Student: The target is a DUF2249 domain-containing protein from Hyphomicrobiales: MTEAVTTERVLDVREIPPYQRHEIIPRLFDRLEPGQSMQIVVDHDPRPLRQFFASVHGEDCEWSYLEQGPDVWRVRLRRAA

The starting nanobody, numbered sequentially rather than by an antibody scheme, is: EVQLQASGGGLVQAGGSLRLSCAASRSISNIFEEGWYRQAPGKQRELVASILLIGVKVYPDSVKGRFAISRDNAENTVYLQMNSLKPEDTAVYYCNTFTLSNKDFWGQGTQVTVSS

In silico complex, binder last:
Amino acid sequence: MTEAVTTERVLDVREIPPYQRHEIIPRLFDRLEPGQSMQIVVDHDPRPLRQFFASVHGEDCEWSYLEQGPDVWRVRLRRAA
Amino acid sequence: EVQLQASGGGLVQAGGSLRLSCAASRSISNIFEEGWYRQAPGKQRELVASILLIGVKVYPDSVKGRFAISRDNAENTVYLQMNSLKPEDTAVYYCNTFTLSNKDFWGQGTQVTVSS
């Protein structure tokens, strides 16, 4: 049975080593249905992760900064298709 | 096949607390995410808490600070502690385990009713 989930996951990764972020965040994104989104909260501009999503998903991932530091960075990842 | 058993629901007054349990019939390897979801009549199922493979916990703003998810590996059980309950928390609560091989296991629902 396919279950629609409406709640946006907000994942705080500030205490997670970068290599684990690159394992967890893409898998959570892959769980999104079209039109759904998730957020990540991090302590710096996550530029390598941004490049990863641009390379792998292109326009299927909409990247939006919701908060841009200096201490807290928040990004929304939305699955467009 | 692994079966998840959700329990612990009931009727409680606003401001009260409940603890939900989700017991697995046996250990599940390669867990990516374990979570609790809820569904009120006529609404879509929504995430209320999850715990990721390295122990990171996720909560929506609507329950953050009120709900706490935890895991007891010895008992193959995931708990949801619900405090400061509100009538808006009234729903059927479901547990879920999602694996690195993209398999979902869902428990049967347990009803939580919060009276004003």
């Amino acid at each position: 049975m396919t279950e629609a989930v409406t709640t946006e996951r907000v994942l705080d990764v500030r205490e997670i080593p970068p290599y684990q972020r690159h394992e967890i965040i893409p898998r959570l994104f892959d769980r999104l249905e079209p039109g759904q989104s998730m957020q990540i909260v991090v302590d710096h501009d996550p530029r390598p992760l941004r490049q990863f999503f641009a390379s792998v998903h292109g326009e299927d991932c909409e990247w939006s900064y919701l908060e841009q530091g200096p201490d807290v960075w928040r990004v929304r990842l939305r699955r467009a298709a | 096949e692994v079966q998840l058993q959700a329990s612990g629901g009931g009727l409680v007054q606003a401001g009260g607390s409940l603890r939900l349990s989700c017991a697995a019939s046996r250990s599940i390897s390669n867990i990516f995410e374990e979570g609790w979801y809820r569904q009120a009549p006529g609404k879509q199922r929504e995430l209320v808490a999850s715990i990721l493979l390295i122990g990171v916990k996720v909560y929506p703003d609507s329950v953050k600070g009120r709900f706490a998810i935890s895991r007891d590996n010895a008992e193959n059980t995931v708990y949801l502690q619900m405090n400061s309950l509100k009538p808006e928390d009234t729903a059927v609560y479901y547990c879920n385990t999602f694996t690195l091989s993209n398999k979902d296991f869902w428990g049967q629902g347990t009803q939580v009713t919060v009276s004003s």

Where do they meet?

Tutor: The site spans the target's helical Q20, I24, R27, L28 and R31, strand residues V10 and L11, and loop residues A4, T6, T7, R9 and I16. The nanobody uses all three CDR loops and its framework. Every structure and binding effect here is computed, not measured.

Student: What does E33->L/I54->L/F98->R do to the binder?

Tutor: E33 forms salt bridges with target R9 and R31, I54 touches target I16, Q20 and I24, and F98 rests against R31. The variant is predicted to impair binding. No reliable pose emerges; removing an acid and adding a positive charge near arginines may be responsible.

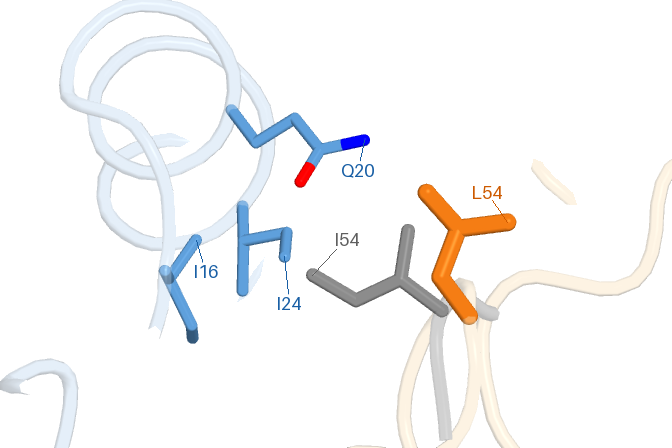
I54->L is overlaid on the earlier pose, with the old side chain gray, the new orange, and target I16, Q20 and I24 blue. Only one of the repeated predictions is pictured each time, with dashes for its possible hydrogen bonds; some don't hold up in repeat predictions, and the text doesn't count them.

Student: And F32->S/L52->W/L100->W?

Tutor: F32 lies against target I24, R27 and L28, with L52 also on L28 and L100 on R27. This is predicted to diminish binding. The pose is uncertain, but a lost ring or crowding by tryptophans could spoil the helix packing.

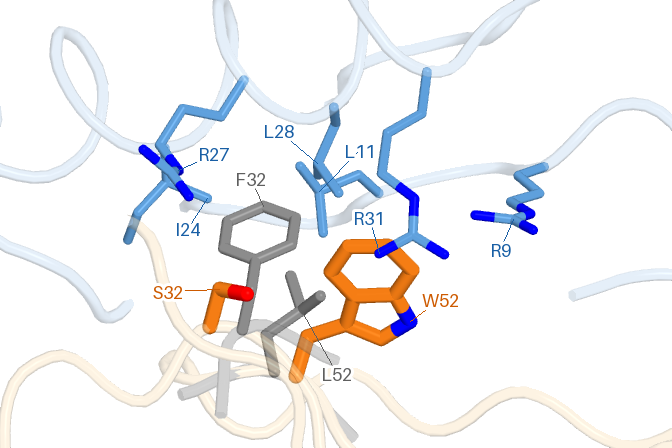
L52->W/F32->S appears with target I24, R27 and L28.

Student: What about V56->T/V58->I/S101->G?

Tutor: In CDR2, V56 touches target I16 and V58 target R9; S101 in CDR3 has no stable partner. The edits are predicted to boost binding greatly, giving the best design so far. I58 keeps R9 and adds target L11, while T56 grazes L11 and I16. Isoleucine's longer hydrophobic reach may help, though its effect isn't isolated.

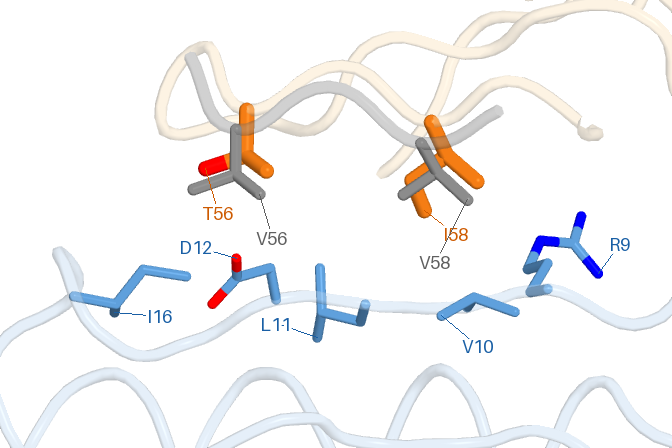
V58->I/V56->T appears with target R9, L11 and I16.

Student: Building on that, E33->D/L52->V/I58->T?

Tutor: E33 pairs with target R9 and R31, L52 meets target L28, and I58 covers target R9 and L11. The combination is predicted to destabilize the complex severely, leaving no dependable pose. All three side chains shorten and may fall short of their partners.

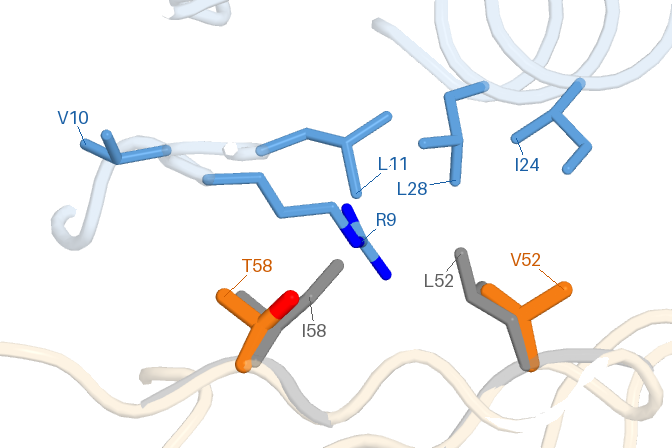
I58->T/L52->V is overlaid on the earlier pose near target R9, L11 and L28.

Student: How does S50->T/F98->H fare?

Tutor: S50 lacks a steady contact, and F98 leans on target R31. The pair is predicted to improve binding and carries forward. H98 still packs against R31, and T50 gains no lasting contact. A smaller, polar ring may suit arginine, but the contacts don't settle why.

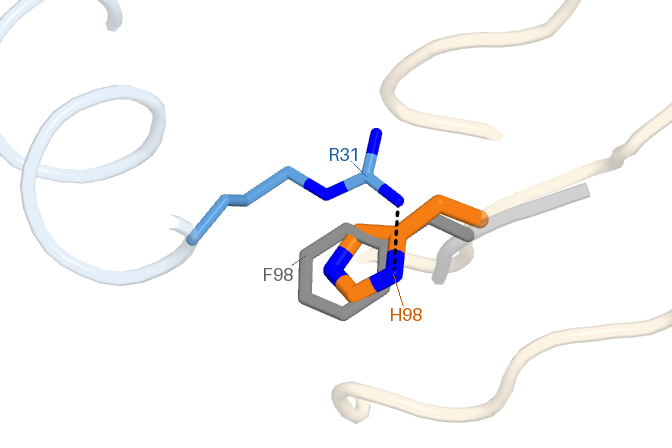
F98->H is shown beside target R31.

Student: And T56->V/I58->K/L100->I?

Tutor: On the target, T56 touches I16, I58 touches R9 and L11, and L100 holds R27 through packing and a backbone hydrogen bond. This is predicted to be very harmful. With no trustworthy pose, repulsion between the lysine and R9 is only a possibility.

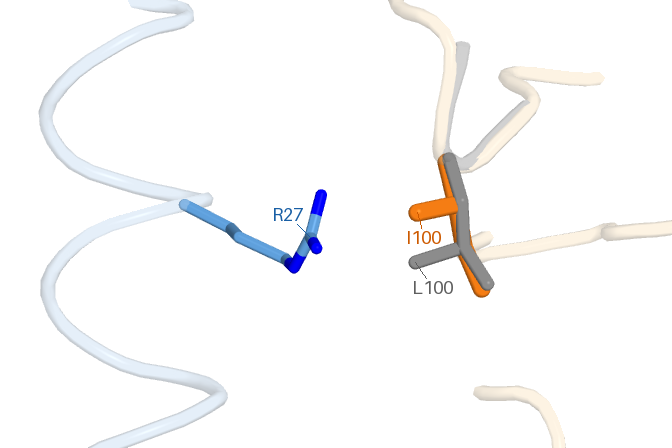
L100->I is overlaid on the earlier pose beside target R27.

Student: What happens with F32->L/L52->I?

Tutor: Both touch target L28, and F32 also covers target I24 and R27. The variant is predicted to diminish binding sharply, and its placement is unresolved. Both replacements remain hydrophobic, suggesting that shape matters.

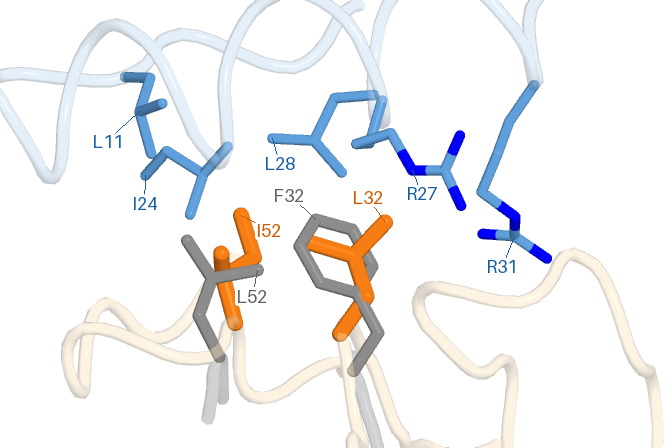
F32->L/L52->I appears with target I24, R27 and L28.

Student: And L52->Y/I54->T?

Tutor: L52 sits against target L28, and I54 against target I16 and I24. These edits are predicted to impair binding greatly, with no convincing pose. Tyrosine may crowd this hydrophobic patch, while threonine offers it less nonpolar surface.

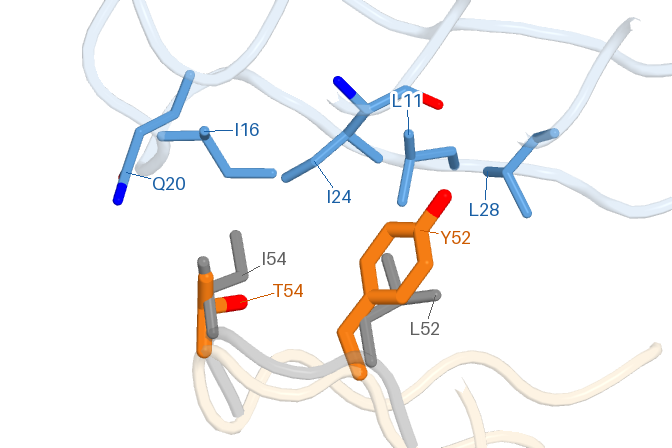
L52->Y/I54->T is overlaid on the earlier pose near target I16, I24 and L28.

Student: What about L53->S alone?

Tutor: L53, in CDR2, has no regular target contact. Serine is predicted to be helpful and joins the best design so far. It finds no partner either, and binder L52 loses its packing on target L28, so contacts don't explain the gain.

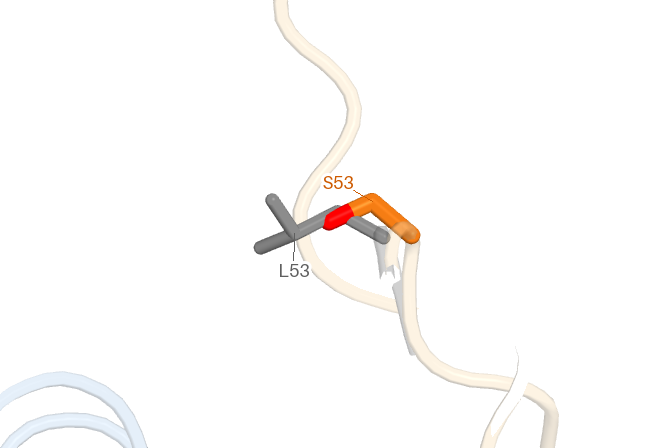
L53->S is shown with no target residue close enough to draw.

Student: And F32->Q?

Tutor: F32's ring, in CDR1, spans target I24, R27 and L28. Glutamine is predicted to destabilize the complex greatly. No reliable pose remains, probably because a flexible amide cannot replace that broad packing surface.

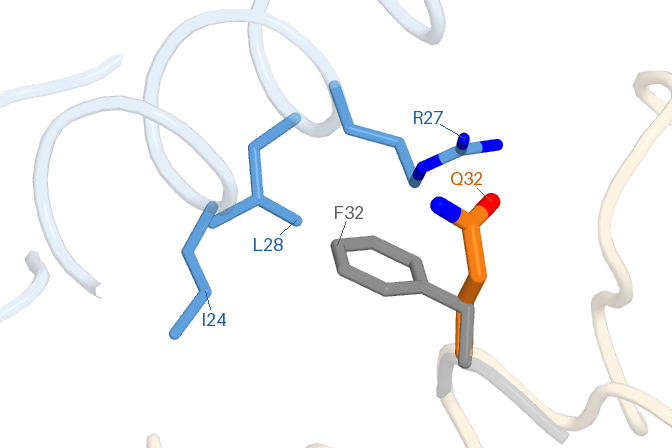
F32->Q is overlaid on the earlier pose beside target I24, R27 and L28.

Student: What does H98->E/D104->Y do?

Tutor: Both engage target R31, H98 through packing and a hydrogen bond, D104 through a salt bridge. The pair is predicted to be very harmful. Its geometry is uncertain, but an acid at 98 apparently cannot make up for disturbing both partners.

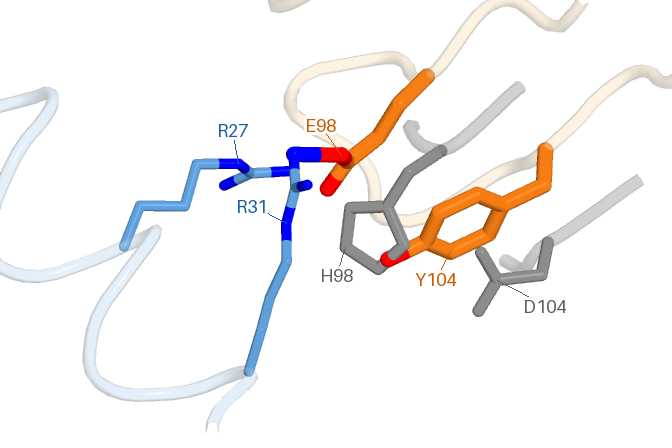
H98->E/D104->Y appears with target R27 and R31.

Student: How about F32->L by itself?

Tutor: This replaces the ring on target I24, R27 and L28, and is predicted to impair binding severely. No clear pose results. Hydrophobicity alone seems insufficient, perhaps because leucine lacks phenylalanine's flat face.

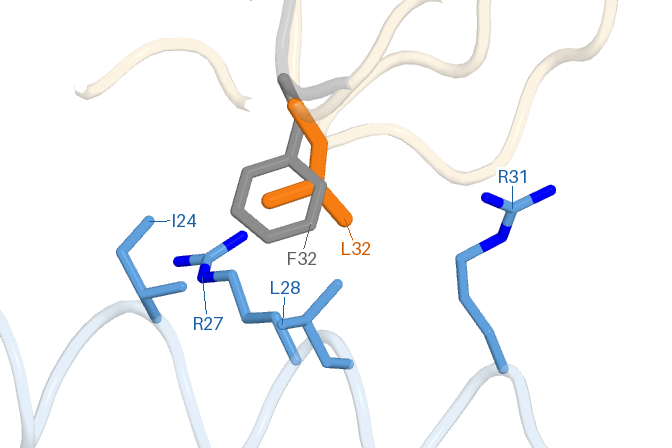
F32->L appears with target I24, R27, L28 and R31.

Student: And I58->M/G101->S/N102->S?

Tutor: I58 contacts target R9 and L11; neither CDR3 residue has a steady partner. The variant is predicted to stabilize the complex and becomes the best design so far. M58 keeps both contacts and adds target V10, while the serines stay unengaged. Flexible methionine may follow the strand better, though the serines could contribute indirectly.

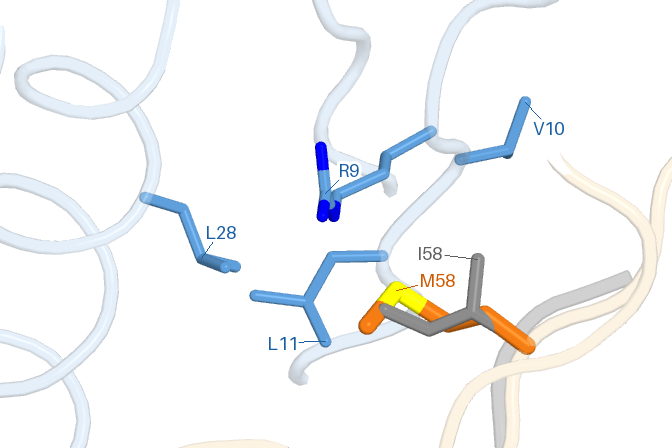
I58->M appears with target R9, V10 and L11.

Student: From there, E33->L/T50->S/M58->I?

Tutor: E33 bridges target R9 and R31, T50 brushes R9, and M58 lies along target R9, V10 and L11. This is predicted to diminish binding greatly. There is no dependable pose, and losing the acid between two arginines is a likely contributor.

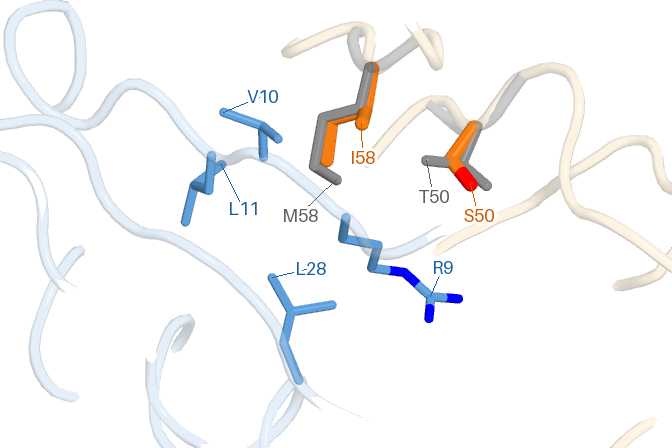
M58->I/T50->S is overlaid on the earlier pose near target R9, V10 and L11.

Student: What about F32->Y/I54->F?

Tutor: F32 covers target I24, R27 and L28, and I54 meets target I16 and I24. Together the edits are predicted to be very harmful, leaving the placement uncertain. Two larger side chains may overcrowd I24.

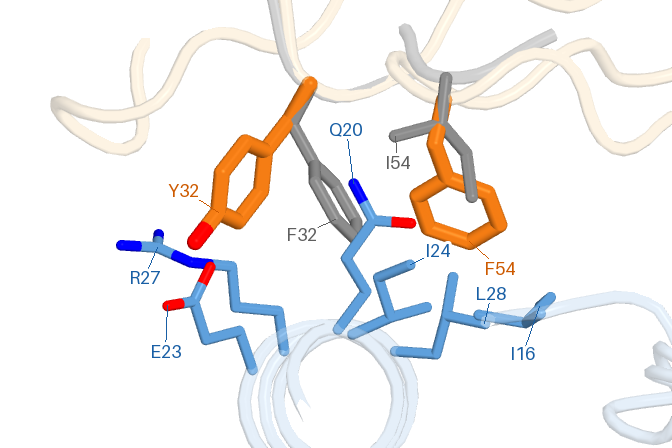
I54->F/F32->Y is overlaid on the earlier pose near target I16, I24, R27 and L28.

Student: And F32->Y alone?

Tutor: Adding a hydroxyl to the ring on target I24, R27 and L28 is predicted to impair binding greatly. Y32 still packs against R27 and L28 and hydrogen-bonds to I24's backbone. However, binder L52 loses its contact with I24, and binder N96 its hydrogen bond to target R31. Accommodating the hydroxyl may cost more than the new bond repays.

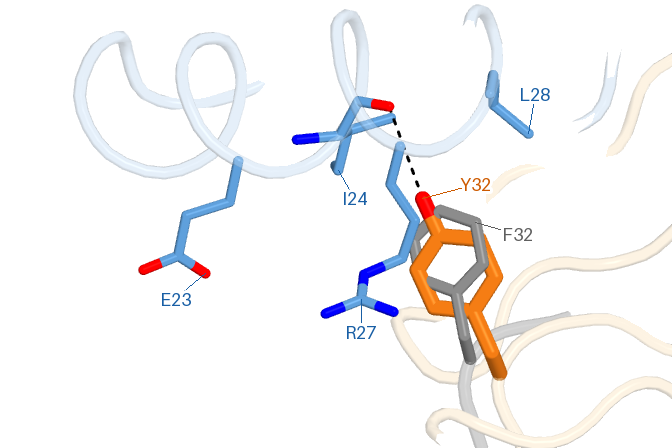
F32->Y appears with target E23, I24, R27 and L28.

Student: How does F32->Y/T56->I/N96->S fare?

Tutor: F32 has those same helix contacts, T56 skims target L11 and I16, and N96 hydrogen-bonds to target R31. The variant is predicted to destabilize the complex severely. Y32 keeps the helix packing and I56 settles against L11 and I16, but S96 has no steady partner. Binder Y37 gains a hydrogen bond to R31, while binder D104 loses its salt bridge there and binder M58 loses target V10. The losses plausibly outweigh the gains.

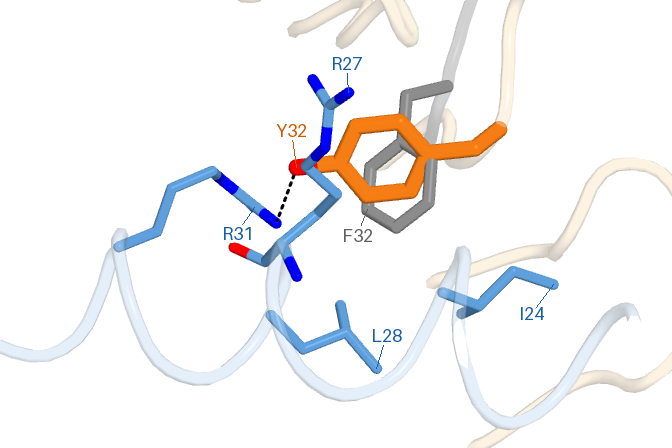
F32->Y appears with target I24, R27, L28 and R31.

Student: And E33->D/H98->W?

Tutor: E33 pairs with target R9 and R31; H98 packs against and hydrogen-bonds to R31. This is predicted to diminish binding. D33 bridges only R31, and W98 touches target R27 and R31 without the hydrogen bond. Binder T50 now packs against and hydrogen-bonds to R9, perhaps too little compensation for aspartate's shorter reach and the lost histidine bond.

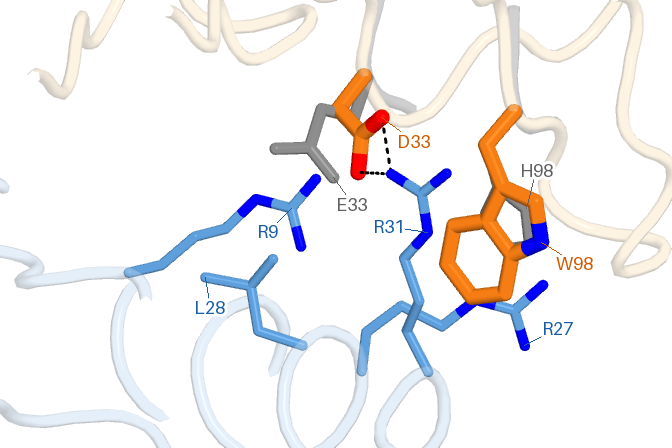
E33->D/H98->W appears with target R9, R27 and R31.

Student: What about E33->L/I54->F/H98->W?

Tutor: E33 and H98 hold the arginines as before, and I54 touches target I16 and I24. The combination is predicted to be very harmful, with no reliable pose. Lost charge pairing and added bulk could both contribute.

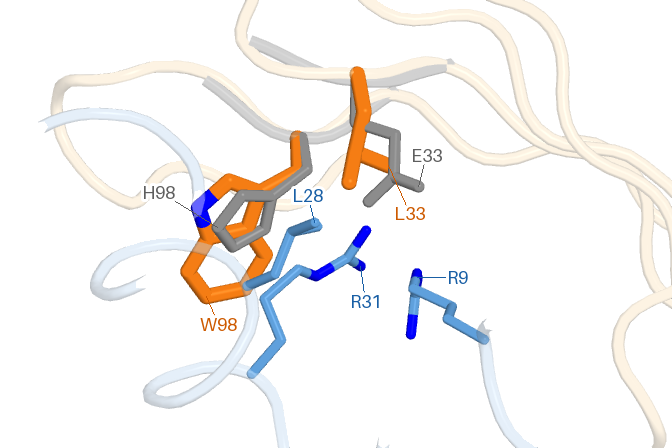
H98->W/E33->L is overlaid on the earlier pose near target R9, L28 and R31.

Student: Which design is best overall?

Tutor: The one carrying S50->T/L53->S/V56->T/V58->M/F98->H/N102->S, with position 101 back to serine. This set is predicted to improve binding greatly over the start, and its interface is modelled with confidence: EVQLQASGGGLVQAGGSLRLSCAASRSISNIFEEGWYRQAPGKQRELVATILSIGTKMYPDSVKGRFAISRDNAENTVYLQMNSLKPEDTAVYYCNTHTLSSKDFWGQGTQVTVSS

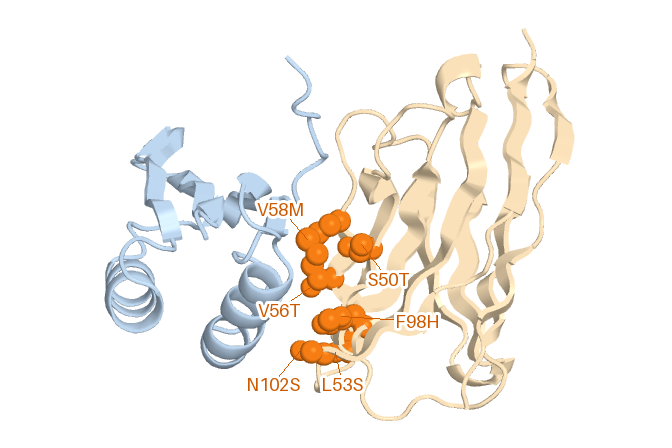
The whole complex shows the target pale blue, the binder pale orange, and side chains differing from the start as orange spheres.

Student: What does this target want from a binder?

Tutor: The predictions favor closely fitted hydrophobic packing beside polar partners for the target's arginines. The clearest preference is phenylalanine at binder position 32, against target I24, R27 and L28. Aliphatic L52 and I54 cover target I24, with I54 also reaching target I16, while M58 follows target R9 through L11 and L100 holds target R27.

They also favor glutamate at 33, long enough to bridge target R9 and R31, with binder N96, H98 and D104 surrounding R31. Framework residues Y37, Q44, E46, L47 and P60 hold the target's A4 to R9 stretch, though no edit tests them.

The predictions argue against leucine, glutamine or tyrosine at 32. Less certainly, since those edits come in combinations, they discourage shortening or removing the acid at 33, losing the acid at 104, reshaping 52 and 54, or placing a positive charge beside the target's arginines.